Interviewer: The target is the bacterial metal-binding protein ZinT: MVTGCTSKTQTNTSNTATTTSQTEQPQLTTFEDTQVSDRALSDWEGSWKSIYPYLKSGALDSVFKEKAKKSSDKNFEEYKKYYSVGYKTTTEKIDIYKDKISFYTDNHWQNGSYQYVGYKILTYESGSKGVRYLFSKIAGDELAPTSVQFSDHLIQSEKSAHFHLFFGNESHDELLKEMDNWPTYFPSSASESSIVHDLLHH

The starting binder is a nanobody: EVQLVESGGGLVQAGGSLRLSCAASGFTFSRSAMGWYRQAPGKQRVVVASINSRGDTDYPDSVKGRFTISRDNAKNTVYLQMNSLKPEDTAVYYCAKLGLFPSPDFHWGQGTQVTVSS

In silico complex, binder last:
């Protein structure tokens, strides 16, 4: 589950708290389908980095050790393996501005212009629900992904604090079936310690 | 209900080979990551091979080059080919269904014993 109530890792501190949501419902634990609304790419505007390098370096090991302590049936290695498969990506950075998404993959930027094409509500194997927001490439570099889907545990228009991104050249319908790889992005400004803190409190 | 049934374990001489099979049911096998784990007495269960839904594999150094995981989506079966077996490979081997987003809910078979004699 991605971060909900502690969603802000950026240093826009007490002043952004004045925009506190009127709903106190936990994100992505329960919702009615009629509560889901369309969102614009501006909800994900910013400079973002993959947290996979932190997993590879061992910086997230304390998170997995803590999860293992709380678990009756999984150890540290099993947690680390789950997130290793999930976070794995060669797309280390993503920049989003207006209708543009730029992907830094294998030391090269690939740029595309993207159009929102709707959302899909998913019921996961666990029984919980989530939403993917779907964007299609309308112009740009051949190597930029044709299909992009955001998942951040938000169901209405709101600035994202971090997100999972599903992307590739398969159709949206095929990409919606992807459940074992979900590259995960935090603000480029986030410190290692703030990322660890955020992951520990979910 | 997820069910994983391992077979193919047994006693083998050092240097020998075994092929383990895991028959899976109760989930969409072709879209799930699978793995083989082993547990020696008094030790923590550890991964020896994994394969994602796209067929990408991963192995720890201790077995790399000797063990090969594969899957047959038409038969809902995952395999572990173990070659050049050593006494230290002696363990109960478990088939695992790795958790799918958003839950790290692994599912395990009951295990099959592999014993490698010197």
């Amino acid at each position: 589950m991605v971060t909900g109530c502690t969603s802000k890792t950026q240093t826009n501190t007490s002043n952004t708290a004045t925009t506190t949501s009127q709903t106190e419902q936990p994100q992505l634990t329960t919702f009615e389908d009629t509560q889901v609304s369309d969102r614009a790419l501006s909800d994900w505007e910013g400079s973002w980095k993959s947290i996979y390098p932190y997993l590879k370096s061992g910086a997230l090991d304390s998170v997995f050790k803590e999860k293992a302590k709380k678990s009756s049936d999984k150890n540290f290695e099993e947690y680390k393996k789950y997130y290793s498969v999930g976070y794995k990506t060669t797309t280390e950075k993503i920049d989003i501005y207006k209708d543009k998404i730029s992907f830094y993959t294998d030391n090269h930027w690939q740029n595309g212009s993207y159009q929102y094409v709707g959302y899909k509500i998913l019921t996961y194997e666990s029984g919980s629900k989530g939403v993917r927001y779907l964007f299609s490439k309308i112009a740009g570099d051949e190597l930029a992904p044709t299909s992009v889907q955001f998942s951040d545990h938000l169901i209405q228009s709101e600035k994202s604090a971090h997100f999972h991104l599903f992307f590739g050249n398969e159709s949206h319908d095929e990409l919606l079936k992807e459940m074992d790889n979900w590259p995960t992005y935090f603000p480029s400004s986030a410190s290692e310690s703030s990322i660890v803190h955020d992951l520990l409190h979910h | 209900e997820v069910q994983l049934v391992e077979s193919g374990g047994g006693l083998v001489q050092a240097g020998g080979s075994l092929r383990l099979s895991c028959a899976a049911s109760g989930f969409t096998f072709s879209r799930s990551a699978m793995g083989w784990y082993r547990q020696a007495p008094g030790k923590q269960r550890v991964v020896v091979a994994s394969i994602n839904s796209r067929g990408d594999t991963d192995y720890p150094d201790s077995v790399k080059g000797r063990f090969t995981i594969s899957r047959d989506n038409a038969k809902n079966t995952v395999y572990l080919q173990m070659n050049s077996l050593k006494p230290e490979d002696t363990a109960v081997y478990y088939c695992a269904k790795l958790g799918l987003f958003p839950s790290p809910d692994f599912h395990w078979g009951q295990g099959t014993q592999v014993t490698v004699s010197s």

Where do they meet?

Designer: Numbering each chain sequentially, the binder's CDR3 lies against ZinT's Tyr82, Tyr124, His164 and Trp182. CDR1 and CDR2 face the target's Lys177 to Asp180, while CDR2, CDR3 and the framework reach its helix bearing Glu78 and Lys81. All structures here, and every gain, loss or lack of change, are computed rather than measured.

Interviewer: With that design as the template, what does S103E do?

Designer: Predicted affinity is about the same, so the template stays. This CDR3 residue hydrogen-bonds to ZinT's Tyr82 through its backbone, which glutamate can also do. An added contact with the target's Ser126 brings no evident benefit.

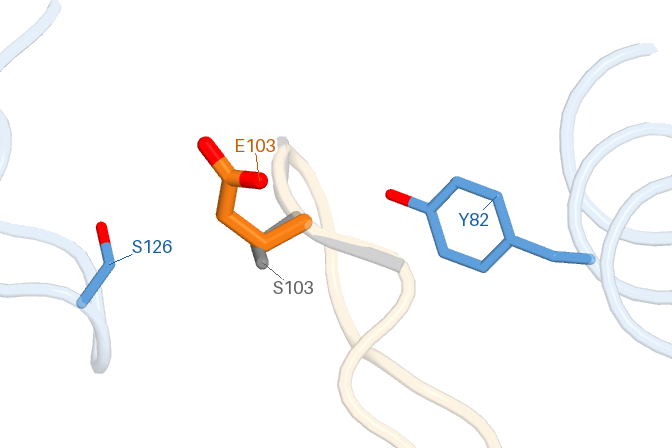
S103E is shown near Tyr82 and Ser126, with the old side chain gray, the new one orange and target residues blue. Dashes in these pictures mark polar contacts in a single prediction; only those that persist from model to model count as bonds in the text.

Interviewer: And D58W, in CDR2?

Designer: It comes out far behind in the prediction. Asp58 forms a salt bridge with ZinT's Lys81, and the variant cannot be placed reliably. Losing the charge, adding a bulky ring, or both could be responsible.

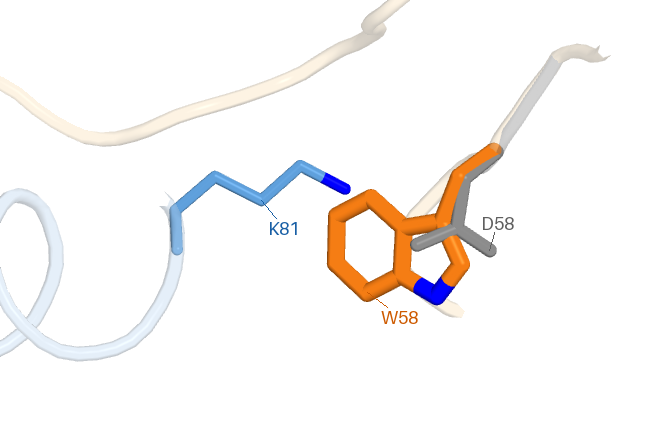
D58W is laid onto the template's pose beside the target's Lys81.

Interviewer: What about F27I+S50T?

Designer: The modelled interaction gets weaker. In CDR1, Phe27 grazes ZinT's Glu125, while isoleucine makes no steady contact. In CDR2, Thr50 still rests against the target's Lys81 but lacks serine's hydrogen bond to it. The binder's Arg54 gains a bond to ZinT's Asn181, apparently too little to compensate. Either swap could cause the loss.

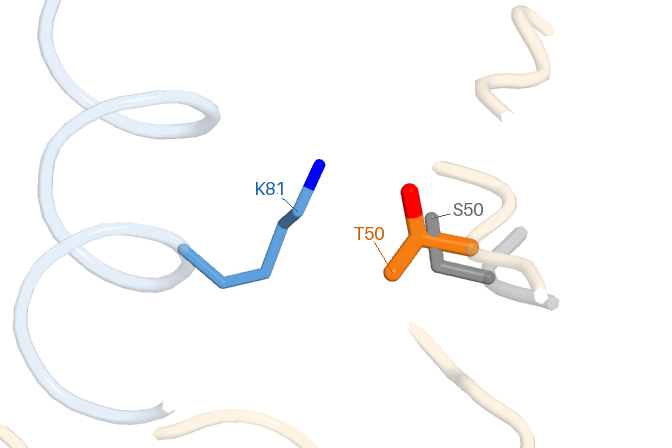
S50T is shown with the target's Lys81.

Interviewer: How does F101I fare?

Designer: It is expected to reduce affinity sharply. Phe101 in CDR3 nestles among ZinT's Tyr124, His164, Met179 and Trp182, and its backbone bonds to that of Met179. With isoleucine, no dependable pose emerges, suggesting that a branched chain cannot replace a flat ring in this aromatic pocket.

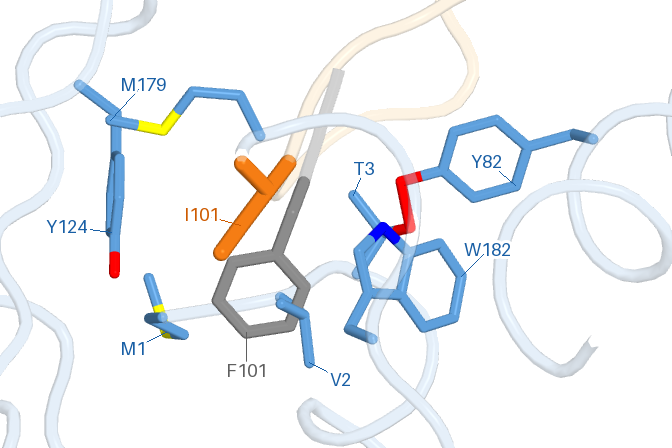
F101I is shown with target residues including Tyr124, Met179 and Trp182.

Interviewer: What happens with R54K+K97R?

Designer: This variant comes out far ahead in the prediction and becomes the template. In CDR2, Lys54 gives up arginine's salt bridges to ZinT's Glu170 and Glu178 and only brushes Asn181. In CDR3, Arg97 keeps the bridge to the target's Glu125. Arginine may pair better there, but the contacts don't explain the gain, and neither swap can take sole credit.

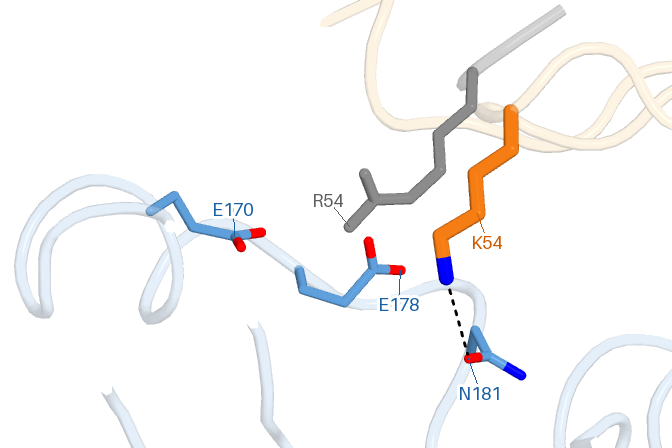
R54K is shown with the target's Glu170, Glu178 and Asn181.

Interviewer: And K54R+L100D?

Designer: The pair is expected to reduce affinity. Arg54 recovers its salt bridges. In CDR3, Asp100 keeps leucine's contact with ZinT's Met179 but puts a negative charge near the target's Glu125. Repulsion is a possible cause, though the swaps aren't separated here.

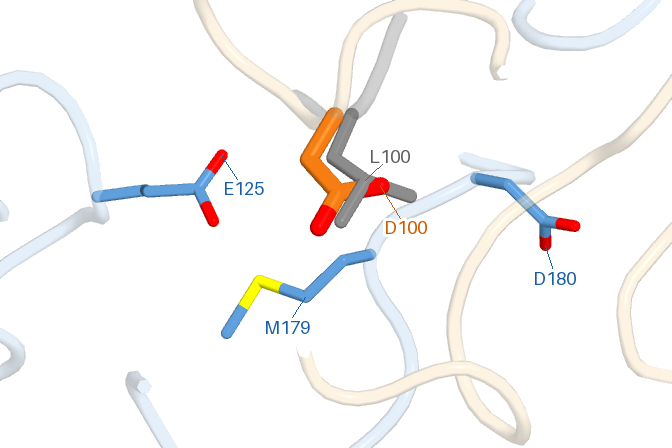
L100D is shown with the target's Glu125, Met179 and Asp180.

Interviewer: What does R31H+F101S do?

Designer: The modelled interaction gets much weaker, and the binder's placement becomes uncertain. In this template, CDR1's Arg31 forms a salt bridge with ZinT's Glu174 and leans on Lys177. Losing that could matter, but so could leaving a small, polar serine to fill the aromatic pocket.

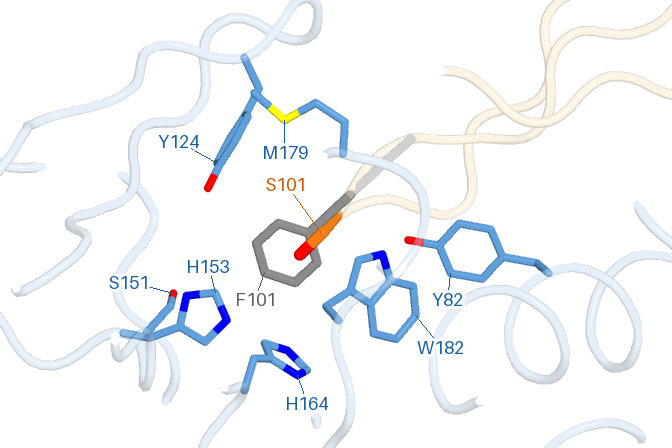
F101S is shown with target residues including Tyr124, His164 and Trp182.

Interviewer: How about R97K+F101G?

Designer: It falls far behind in the prediction, with no trustworthy pose. Lysine at 97 bridged to ZinT's Glu125 in the starting design, as arginine does now, whereas glycine offers the pocket no side chain. I suspect the missing ring, though both swaps may contribute.

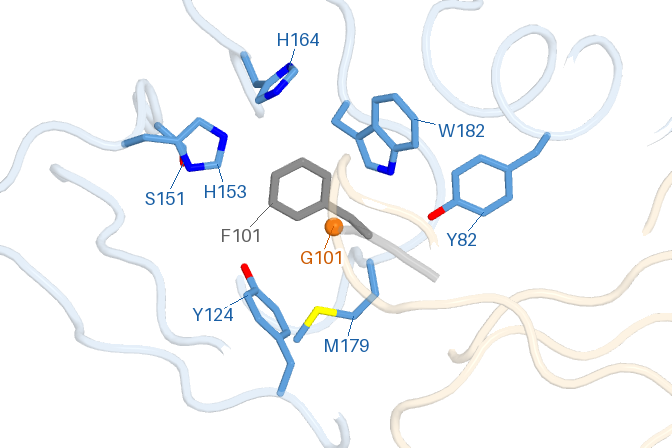
F101G is shown with target residues including Tyr124, His164 and Trp182.

Interviewer: What comes of R31G+K54R+L100D?

Designer: It is expected to enhance affinity, and all three swaps enter the template. Gly31 trades arginine's contacts for backbone hydrogen bonds with the backbone of ZinT's Met179 and Asp180. Arg54 bridges to the target's Glu170 and Glu178 and bonds to its Phe167 backbone, while Asp100 again sits near the target's Glu125. Since K54R+L100D alone lost ground, R31G makes the difference, probably by letting CDR1 approach more closely.

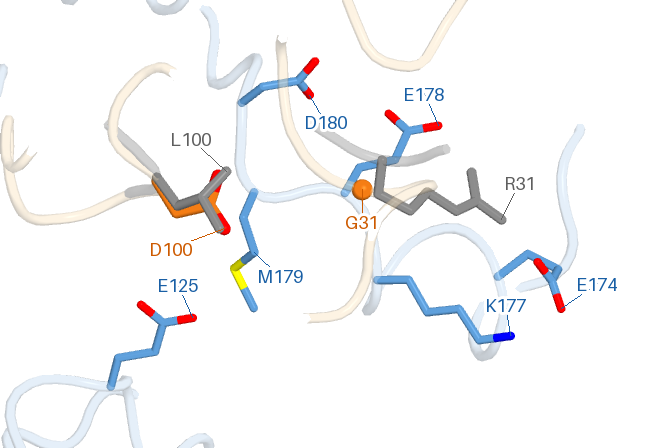
R31G and L100D are shown with target residues including Glu125, Lys177, Met179 and Asp180.

Interviewer: And N52S, in CDR2?

Designer: The modelled interaction gets stronger, making this the template. Both asparagine and serine only skim ZinT's Val85 and Asp180, but the binder's neighbouring Ser53 gains a hydrogen bond to the target's Glu178. The smaller residue may help the loop settle.

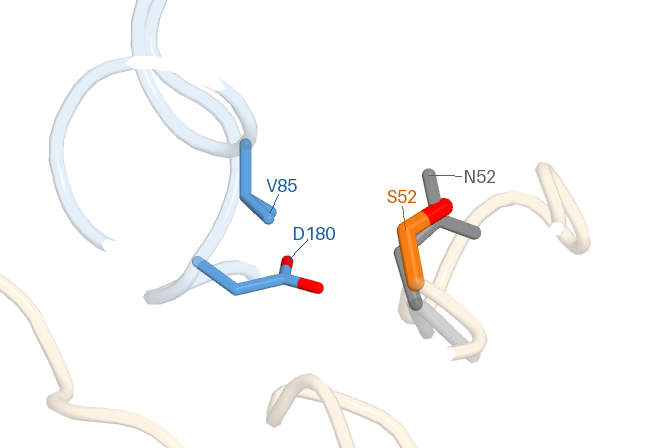
N52S is shown with the target's Val85 and Asp180.

Interviewer: What about T28V+D100T?

Designer: It comes out roughly level in the prediction and isn't kept. In CDR1, Val28 rests on ZinT's Lys177 as threonine did. Thr100 still touches the target's Met179 and removes the like charge near Glu125, while the binder's Ser103 loses its bond to ZinT's Tyr82. Small effects may cancel.

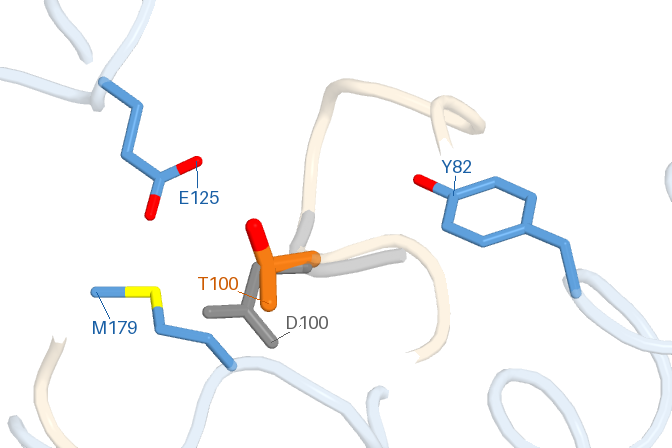
D100T is shown with the target's Tyr82, Glu125 and Met179.

Interviewer: And D100L by itself?

Designer: Expected affinity hardly moves, so Asp100 stays. Leucine lies against ZinT's Met179 and Asp180 and puts no charge beside Glu125. That repulsion therefore seems to cost little, at least in this template.

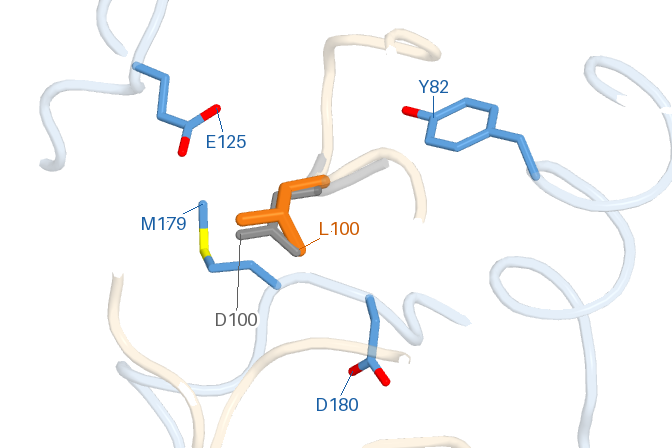
D100L is shown with the target's Tyr82, Glu125, Met179 and Asp180.

Interviewer: How does S53E+F106Q fare?

Designer: A large drop in affinity is predicted, with no reliable placement. Ser53 hydrogen-bonds to ZinT's Glu178 and Asp180, acids likely to repel a glutamate. CDR3's Phe106 lies across the target's Glu78 and Lys81, whose hydrocarbon stems may suit a ring better than a polar amide. Either swap could be to blame.

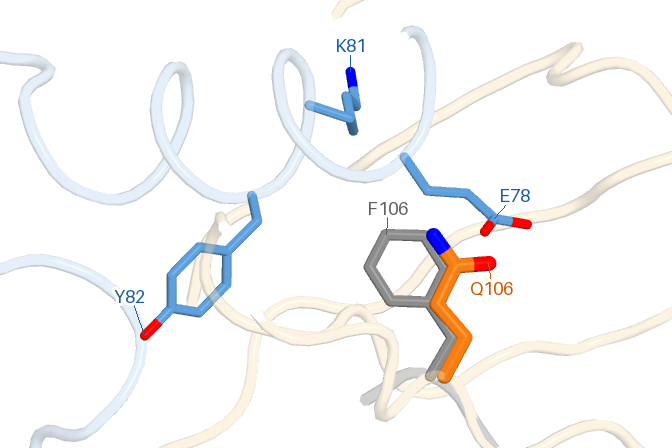
F106Q is laid onto the template's pose beside the target's Glu78, Lys81 and Tyr82.

Interviewer: What does S32N+P104W do?

Designer: This variant lands far behind in the prediction, its pose unresolved. CDR1's Ser32 scarcely reaches ZinT's Asp180, whereas CDR3's Pro104 fits against the target's Lys74, Tyr79 and Tyr82. Tryptophan may crowd that space and loosen the loop, though Asn32 could also contribute.

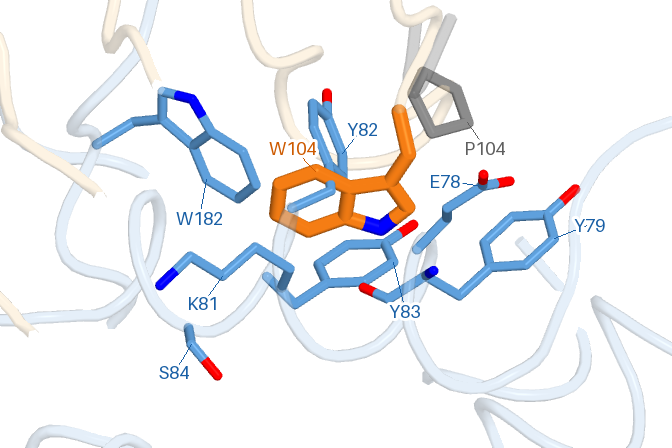
P104W is laid onto the template's pose among target residues including Tyr79 and Tyr82.

Interviewer: And S52V+F101L+F106D?

Designer: The modelled interaction gets much weaker. Val52 meets ZinT's Val85. Leu101 keeps its backbone bond and touches the target's Phe166 and Trp182, but loses Tyr124 and His164. Asp106 exchanges helix packing for a salt bridge with ZinT's Lys74. The binder also loses hydrogen bonds to the target's Tyr82 and Phe167. Removing both rings may unseat CDR3, but no swap is isolated.

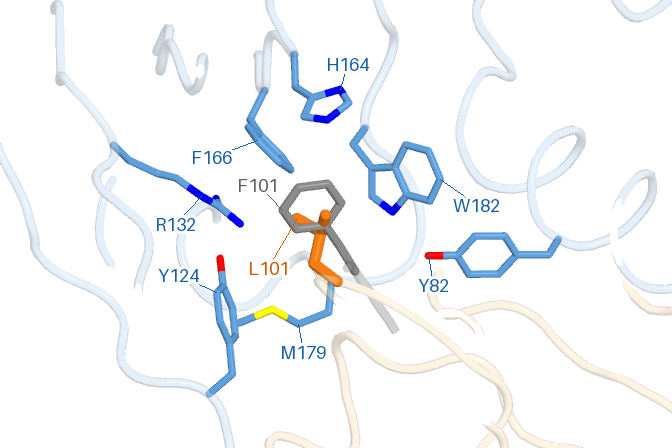
F101L is shown with target residues including Tyr124, His164, Phe166 and Trp182.

Interviewer: What happens with G31R?

Designer: It is expected to reduce affinity greatly. Glycine's backbone bonds to ZinT's Met179 and Asp180 vanish, and arginine presses against the target's like-charged Lys177. The binder's Ser53 and Arg54 also lose hydrogen bonds, and contacts gained elsewhere don't make up for it. This supports the idea that CDR1 needs a close approach.

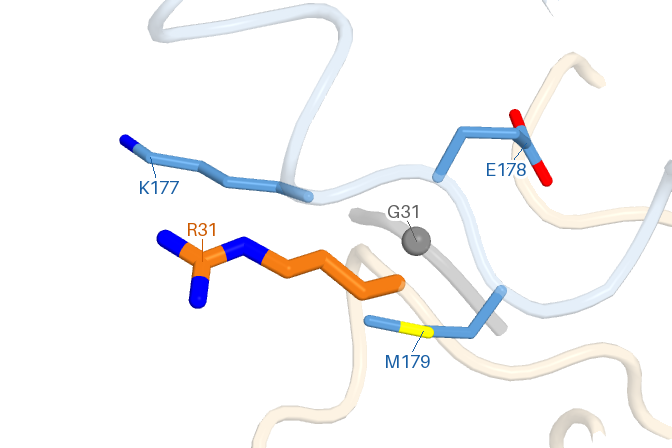
G31R is shown with the target's Lys177, Glu178 and Met179.

Interviewer: Which design is best overall?

Designer: The one carrying R31G+N52S+K97R+L100D, which has a confidently modelled interface and comes out far ahead of the start in the prediction: EVQLVESGGGLVQAGGSLRLSCAASGFTFSGSAMGWYRQAPGKQRVVVASISSRGDTDYPDSVKGRFTISRDNAKNTVYLQMNSLKPEDTAVYYCARLGDFPSPDFHWGQGTQVTVSS

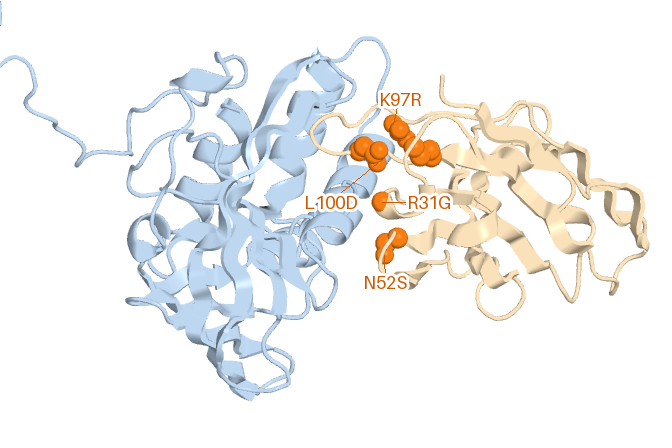
The final complex is shown with ZinT pale blue, the binder pale orange and side chains that differ from the start as orange spheres.

Interviewer: So what does this target want from a binder?

Designer: The predictions favor phenylalanine at binder position 101 for ZinT's aromatic pocket, glycine at 31 for backbone pairing, and a small serine at 52. The best design meets the target's acids with Ser53, Arg54 and Arg97, though Arg54's salt bridges aren't shown to be necessary. Along the target's helix, it keeps Ser50 and acidic Asp58 for hydrogen bonding and charge pairing, with compact Pro104 and aromatic Phe106 for packing. Support for several of these comes only from combined swaps.

Binder positions 28, 100 and 103 appear more tolerant. The predictions argue against removing the ring at 101, restoring arginine at 31 or putting tryptophan at 58 and, less certainly, against an acid at 53, bulk at 104 or a polar residue at 106.